Biochemist: Which surface of the target does this antibody Fv cover? The target is a PqqD family protein from a Nitrososphaerota archaeon.

Target: MSVGADYQLSAASSKVALSSRHVKVREEKRGTVIFDTLNEKVYTINETGASILKLLLSGNTLDGTARILAQDYNSDEAAVRSDVIQFVDELAARSLVDKVPAT

Starting design: VH: QVQLQQSGPELVKPGASVKISCKASGYTITDYYMNWVKQRPGQGLEWIGRIDPRLGTTNYSEKFKGKATLTADKSSSTAYMHLSSLTSVDSAVYFCARSLRTGFSQYPMDYWGQGTSVTVSS VL: DILLTQSPAILSVSPGERVSLSCRASQSIYDALHWYQQRTNGSPRPLIKYATESVSGIPSRFSGSGSGTDFTLNINSVESEDIADYFCQQALGDHSTFGAGTKLELK

Predicted starting complex, target first:
């Protein structure tokens, strides 16, 4: 979805990026760890959150991420989309990611 | 007003199965995992597993794979645990407990059921 | 699975004393540790989340410290209502384990 046309930007059509170069993501045996090296904070991400984050950081939109995960787990796509949106909001609230327009 | 109401006590013979229910009220059950925890008399707590009532997915402690099966019925707001091939070590109180669904490390179990006593007698 | 070792198994104290309960993990769990109280014939309730964060409605005499593998629950002035079993829970990933618990008794 393009923001340059001044149409509504849906949260589901957005992508994400790490908020700064000081936010590092490391895959661990039991999930994913996010380091905020500027504020010296560590966040642990479970396997569900790690799957969401991996797809988002690979360049998928929130909607595309939800579609892929719902298909992989044979789950309701609308429910998974709600989970993806909620998790992104939690990450953004901690200044770990920013929502980025698809263009 | 959050309540987790569990089914009543069970007295069963070795080799039998039992199904424990946990009826949730006062909240939207699809916003929370439902966990199950075992406590033998005078012993500590053992996490059995959890179910995601929204997606139907489950995670089990390795010790309880093959012993416990978790299901949920969204329409009745009820979670179930089926225990198979019971022996004396399965005699315990079993709790259901909710925890908030998240992609971060697990939230604490904030509301617990009253417990269901299962007694396996020969 | 990640093993949690709680010590002591039983702790007897006088009212008003400060107590410290230990929980040690077999490997680093960062801050993914919760503390629970279980009174006799009751269901557990959370006291401290993520090692150090207070749970809403819990008396301020309860506090938690530690990270990684070594964690402590403190009660800075024990009251008679604090007679209970105390459990730690590791909450890393999609699985969980509990410690064996500490029984707190008053003299």
């Amino acid at each position: 979805m393009s923001v340059g046309a001044d149409y509504q930007l849906s949260a589901a059509s957005s992508k994400v990026a790490l908020s700064s170069r000081h936010v590092k993501v490391r895959e661990e045996k039991r999930g994913t760890v996010i380091f905020d090296t500027l504020n010296e904070k560590v966040y642990t991400i479970n396997e569900t959150g790690a799957s969401i984050l991996k797809l988002l950081l690979s360049g998928n939109t929130l909607d595309g991420t939800a579609r892929i995960l719902a298909q992989d787990y044979n789950s309701d796509e609308a429910a998974v989309r709600s989970d993806v949106i909620q998790f992104v909001d939690e990450l953004a609230a901690r200044s770990l990611v920013d929502k980025v327009p698809a263009t | 007003q959050v309540q987790l109401q569990q089914s009543g006590p069970e007295l069963v013979k070795p080799g039998a199965s039992v199904k424990i229910s946990c009826k949730a009220s006062g909240y939207t059950i699809t916003d929370y995992y439902m966990n199950w925890v075992k406590q033998r008399p005078g012993q500590g707590l053992e996490w059995i597993g959890r179910i995601d009532p929204r997606l139907g997915t489950t995670n089990y402690s390795e010790k309880f794979k093959g012993k416990a099966t978790l299901t949920a019925d969204k329409s009745s707001s009820t979670a179930y645990m089926h225990l198979s091939s019971l022996t004396s070590v399965d005699s315990a109180v079993y709790f259901c407990a909710r925890s908030l669904r998240t992609g971060f490390s697990q939230y604490p179990m904030d509301y617990w059921g009253q417990g269901t006593s299962v007694t396996v007698s020969s | 699975d990640i093993l949690l070792t709680q010590s002591p198994a039983i702790l007897s104290v006088s009212p008003g004393e400060r107590v410290s309960l230990s929980c040690r993990a077999s490997q680093s769990i960062y801050d993914a540790l919760h503390w629970y109280q279980q009174r006799t014939n009751g269901s557990p309730r959370p006291l401290i989340k993520y090692a150090t964060e207070s749970v809403s409605g819990i008396p301020s005499r309860f506090s938690g410290s530690g990270s990684g593998t070594d964690f402590t629950l403190n009660i800075n002035s024990v009251e008679s209502e604090d007679i209970a079993d105390y459990f730690c829970q590791q909450a890393l990933g999609d699985h969980s384990t509990f410690g064996a618990g500490t029984k707190l008794e008053l003299k």

Structural biologist: It covers the strands bearing Val33 and Thr44, the loop at Asn46, and a helical face including Asp83, Phe87 and Glu90. I label binder residues VH or VL and leave target residues unlabelled, numbering each chain sequentially. Every structure and outcome here is a prediction, with no measurement behind it.

Biochemist: What do VH p.Arg54Phe and VL p.Asp94His do to affinity?

Structural biologist: They lower predicted affinity sharply. VH Phe54 rests against Ser75, Ala79 and Val80 but gives up arginine's salt bridge to Asp83. VL His94 removes a negative charge near Glu47, yet also loses contact with it. Either mutation could be responsible.

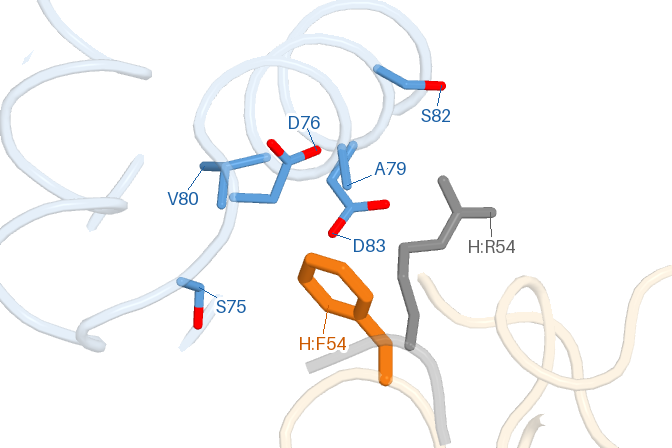
VH p.Arg54Phe near Ala79, Val80 and Asp83, with the old side chain gray, the new one orange and target residues blue. These views use one predicted model apiece and draw its polar contacts as dashes; the text follows the consensus of the predictions, so the two can differ.

Biochemist: Does the variant with VH p.Phe104Leu and VL p.Asp94Tyr lose or gain affinity against the start?

Structural biologist: It is predicted to lose heavily. VH Phe104 nestles among Tyr43, Ile45, Phe87, Glu90, Leu91 and Arg94, whereas leucine reaches only Phe87. VL Tyr94 adds a backbone hydrogen bond to Arg30, but underfilling that largely hydrophobic pocket probably matters more.

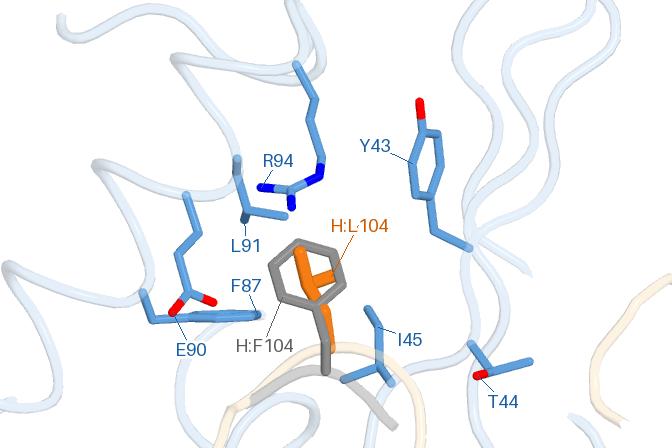
VH p.Phe104Leu among Tyr43, Ile45, Phe87 and Leu91.

Biochemist: Determine whether binding rises after VH p.Thr102Ile and VL p.Gly93Asn.

Structural biologist: No, modelled binding falls. VH Ile102 trades hydrogen bonds to Asn46 and Glu90 for packing against Thr48, Asp83 and Phe87, while VL Asn93 finds no stable partner. The binder also shifts, and VL Tyr30 loses Val33 and Thr44.

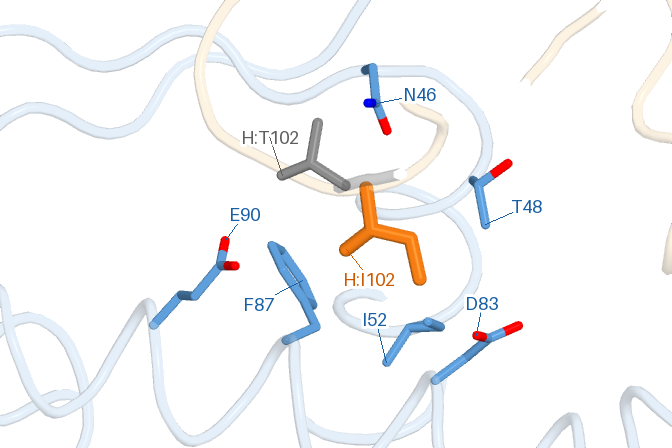
VH p.Thr102Ile beside Asn46, Thr48, Phe87 and Glu90.

Biochemist: What do VH p.Gly103Pro and VL p.Leu92Phe do to affinity?

Structural biologist: They raise computed affinity, and both carry forward. VH Pro103 keeps the backbone hydrogen bond with Asn46, adds contact with Phe87 and may stiffen CDR-H3. VL Phe92 extends beyond Thr44 to Arg30, Gly31 and Val33. Together they apparently outweigh two lost hydrogen bonds, VH Thr102 to Glu90 and VH Phe104 to Asn46.

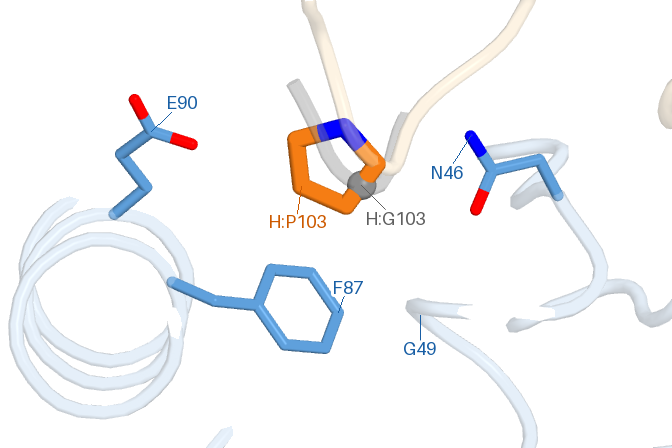
VH p.Gly103Pro beside Asn46 and Phe87.

Biochemist: Does VH p.Arg54Pro with VH p.Leu55Ile lose or gain against the best design so far?

Structural biologist: Neither, by prediction, so we keep neither. VH Pro54 loses the Asp83 salt bridge and only grazes Ala79, while VH Ile55 exchanges Ser75 for Val80. That bridge seems dispensable in this combination.

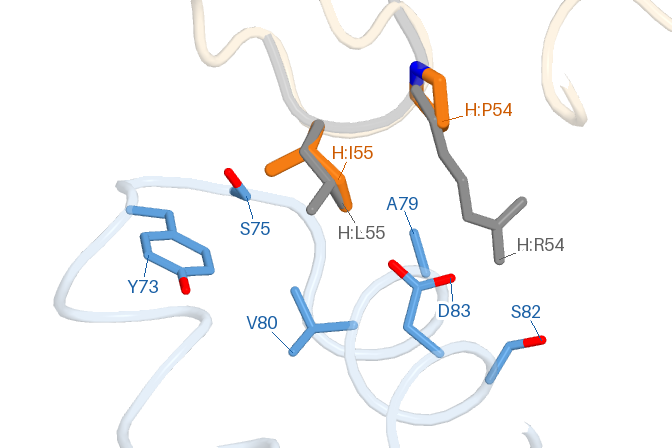
VH p.Arg54Pro and VH p.Leu55Ile near Tyr73, Ala79, Val80 and Asp83.

Biochemist: Does binding rise after VH p.Leu55Tyr and VL p.Leu33Val?

Structural biologist: No, it is expected to fall. VH Tyr55 hydrogen-bonds to Asp83, but CDR-H2 loses its packing against Tyr73 and its hydrogen bonds to Ser75 and Ala79. VL residue 33 has no lasting target contact either way, though it could act indirectly.

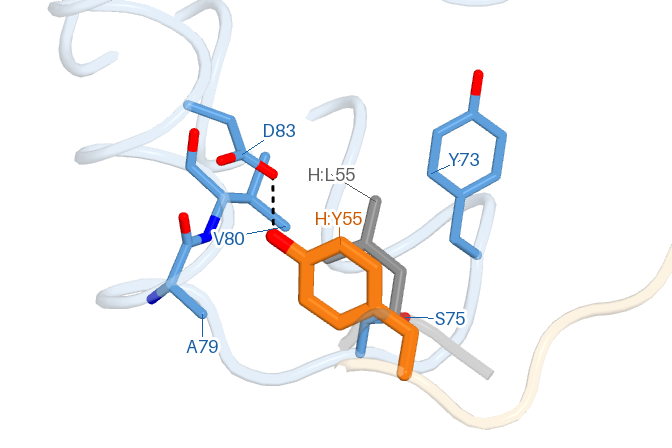
VH p.Leu55Tyr near Tyr73, Ser75 and Asp83.

Biochemist: What do VH p.Arg54Lys and VH p.Pro103Gly do?

Structural biologist: Predicted affinity holds steady, so the pair is set aside. VH Lys54 keeps the Asp83 bridge and adds a hydrogen bond to Ser82. VH Gly103 loses Phe87, while its neighbors regain hydrogen bonds to Glu90 and Asn46.

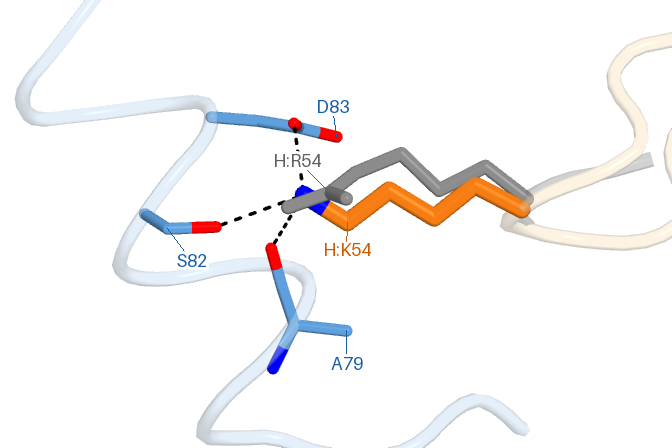
VH p.Arg54Lys beside Ala79, Ser82 and Asp83.

Biochemist: Does VH p.Arg54Lys alone lose or gain affinity?

Structural biologist: It gains predicted affinity and becomes the best design so far. Lysine loses arginine's hydrogen bond to the Ala79 backbone but reaches Ser82 while still pairing with Asp83. The previous variant differs only by VH Gly103, which suggests proline helps there.

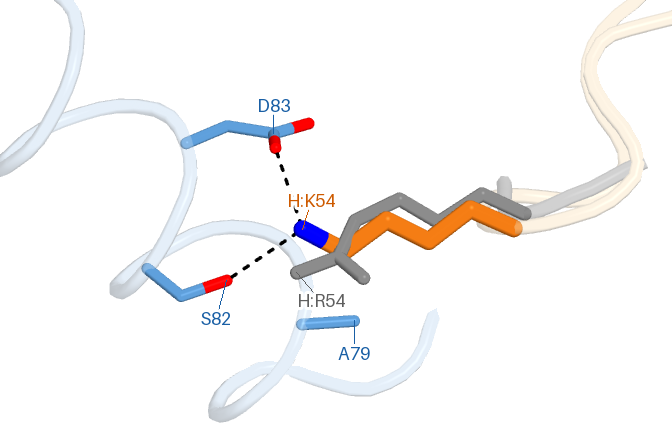
VH p.Arg54Lys with Ala79, Ser82 and Asp83.

Biochemist: Determine whether binding rises after VH p.Leu55Tyr and VH p.Pro103Gly.

Structural biologist: No, computed binding stays flat, and neither is kept. VH Tyr55 hydrogen-bonds to Asp83 and the backbones of Ala79 and Val80, while VH Thr57 loses Tyr73. VH Gly103 again gives up Phe87 as nearby hydrogen bonds form. Gains and losses may cancel.

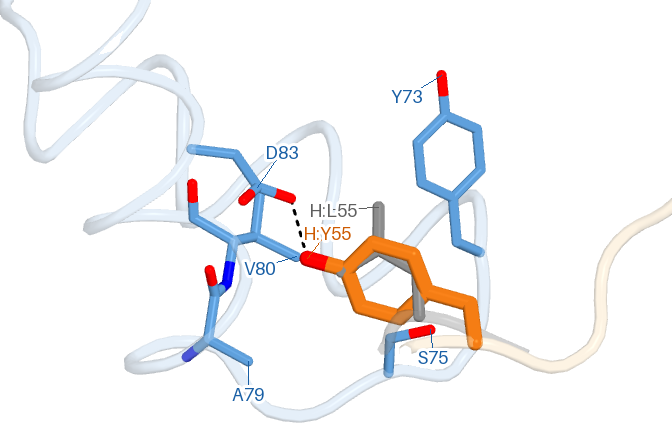
VH p.Leu55Tyr beside Ala79, Val80 and Asp83.

Biochemist: What do VH p.Phe104Asp and VL p.Phe92Glu do to affinity?

Structural biologist: They greatly lower it in the prediction. No reliable binding arrangement emerges, so the new contacts are unknown. Both rings cover hydrophobic surface, where carboxylates would probably be costly to bury.

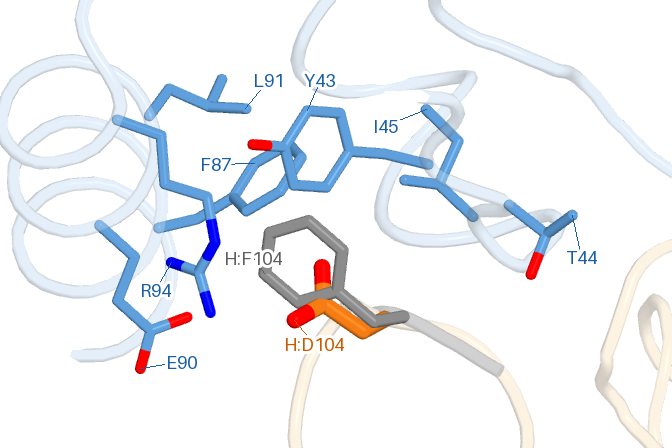
VH p.Phe104Asp, overlaid on the earlier design's pose, near Ile45, Phe87 and Glu90.

Biochemist: Does VH p.Phe104Ala with VL p.Phe92His lose or gain affinity?

Structural biologist: It shows a large predicted loss. VH Ala104 makes a backbone hydrogen bond to Asn46 but vacates the pocket. VL His92 keeps Thr44 and bonds to Glu28, losing Arg30, Gly31 and Val33. The new polar contacts seem a poor substitute for that packing.

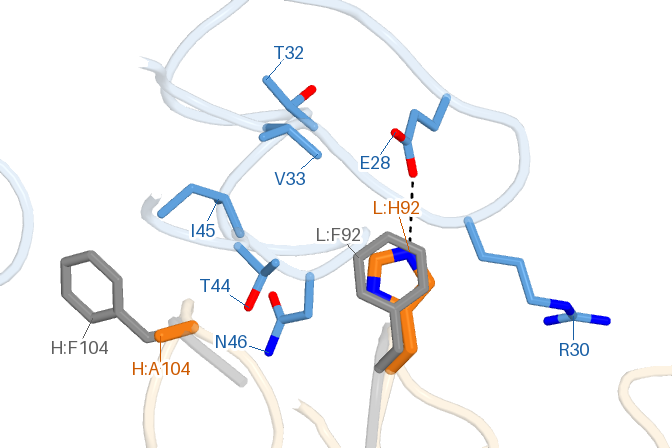
VH p.Phe104Ala and VL p.Phe92His near Glu28, Val33, Thr44 and Asn46.

Biochemist: Does binding rise after VH p.Phe104Trp and VH p.Gln106Met?

Structural biologist: Yes, modelled binding rises, and both carry forward. VH Trp104 keeps phenylalanine's pocket contacts and adds hydrogen bonds to Glu90, plausibly through its indole NH, and to Asn46 through the backbone. VH Asn59 also gains one to Glu47. VH residue 106 has no steady target contact before or after, so its contribution is unclear.

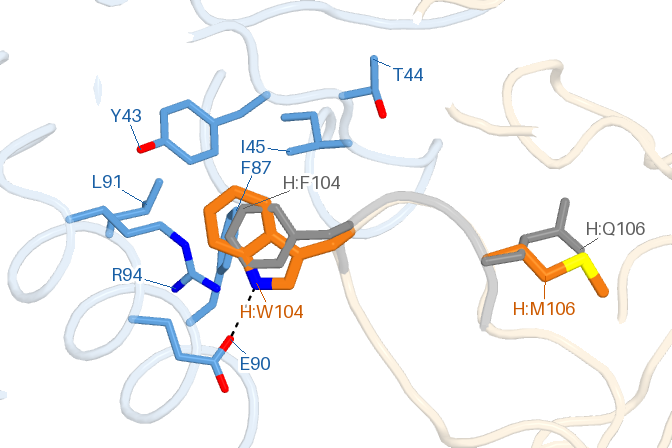
VH p.Phe104Trp and VH p.Gln106Met with Tyr43, Phe87 and Glu90.

Biochemist: What do VH p.Ser105Thr and VL p.Asp94Phe do?

Structural biologist: Nothing meaningful to predicted affinity, so neither stays. VH Thr105 preserves serine's hydrogen bonds to Thr44. VL Phe94 removes the like charge beside Glu47 and lies against Gly31, Asn46, Glu47 and Ala50, while VL Phe92 loses Arg30. The contacts don't clearly explain the lack of gain.

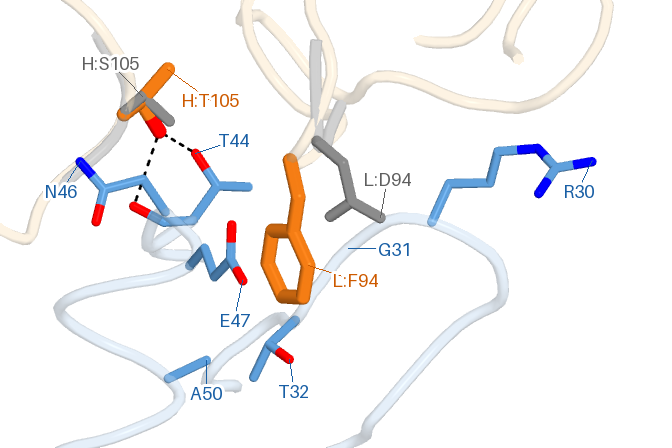
VH p.Ser105Thr and VL p.Asp94Phe near Arg30, Thr44 and Glu47.

Biochemist: Does VH p.Pro103Gly with VH p.Trp104Phe lose or gain against the best design so far?

Structural biologist: It loses computed affinity. VH Phe104 still occupies the pocket but lacks the Glu90 hydrogen bond, and VH Gly103 no longer touches Phe87. Both losses may contribute.

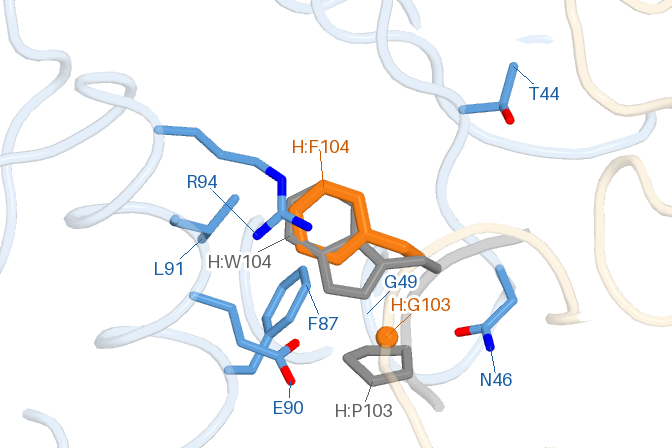
VH p.Pro103Gly and VH p.Trp104Phe beside Asn46, Phe87 and Glu90.

Biochemist: Determine whether binding rises after VH p.Trp104Phe and VL p.Gly93Ala.

Structural biologist: No, predicted binding falls. VL Ala93 settles against Arg30, but VH Phe104 lacks tryptophan's hydrogen bonds to Glu90 and Asn46. With VH Pro103 and VH Met106 retained, this points toward tryptophan's value, though no variant isolates it.

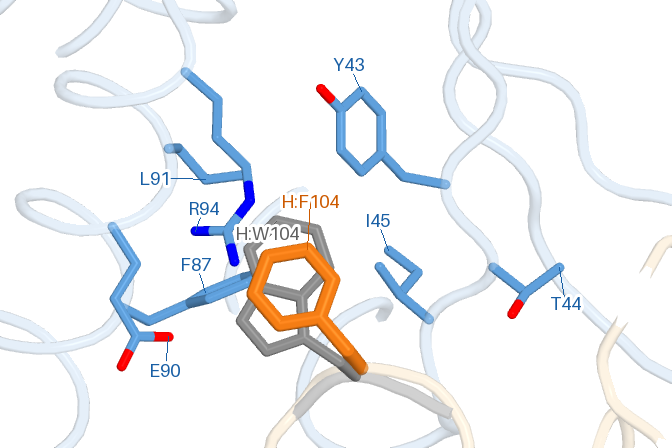
VH p.Trp104Phe among Tyr43, Ile45, Phe87 and Glu90.

Biochemist: Which design is best overall?

Structural biologist: The one combining VH p.Arg54Lys, VH p.Gly103Pro, VH p.Phe104Trp, VH p.Gln106Met and VL p.Leu92Phe. It is predicted to bind far better than the start, with a confidently modelled interface.

Its sequence: VH: QVQLQQSGPELVKPGASVKISCKASGYTITDYYMNWVKQRPGQGLEWIGRIDPKLGTTNYSEKFKGKATLTADKSSSTAYMHLSSLTSVDSAVYFCARSLRTPWSMYPMDYWGQGTSVTVSS VL: DILLTQSPAILSVSPGERVSLSCRASQSIYDALHWYQQRTNGSPRPLIKYATESVSGIPSRFSGSGSGTDFTLNINSVESEDIADYFCQQAFGDHSTFGAGTKLELK

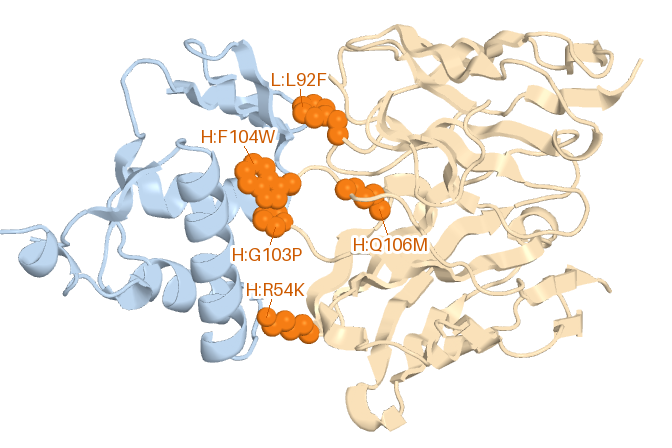
The whole complex, with the target pale blue, the binder pale orange and side chains that differ from the start as orange spheres.

Biochemist: So what does this target want from a binder?

Structural biologist: The predictions favor a large aromatic at VH 104, preferably tryptophan, filling the pocket around Phe87 and bonding to Glu90. They favor proline at VH 103, lysine at VH 54 beside Ser82 and Asp83, and, on evidence from paired mutations only, phenylalanine at VL 92 over Val33 and Thr44. Around these, VH Arg101 pairs with Asp83, VH Ser105 hydrogen-bonds to Thr44, and VL Tyr30 covers the strands.

They argue against shrinking the aromatics at VH 104 and VL 92 or making them acidic and, less firmly, against replacing polar VH Thr102 with isoleucine. Extra contacts at VH 55 or VL 94 bring no predicted gain in the combinations tried.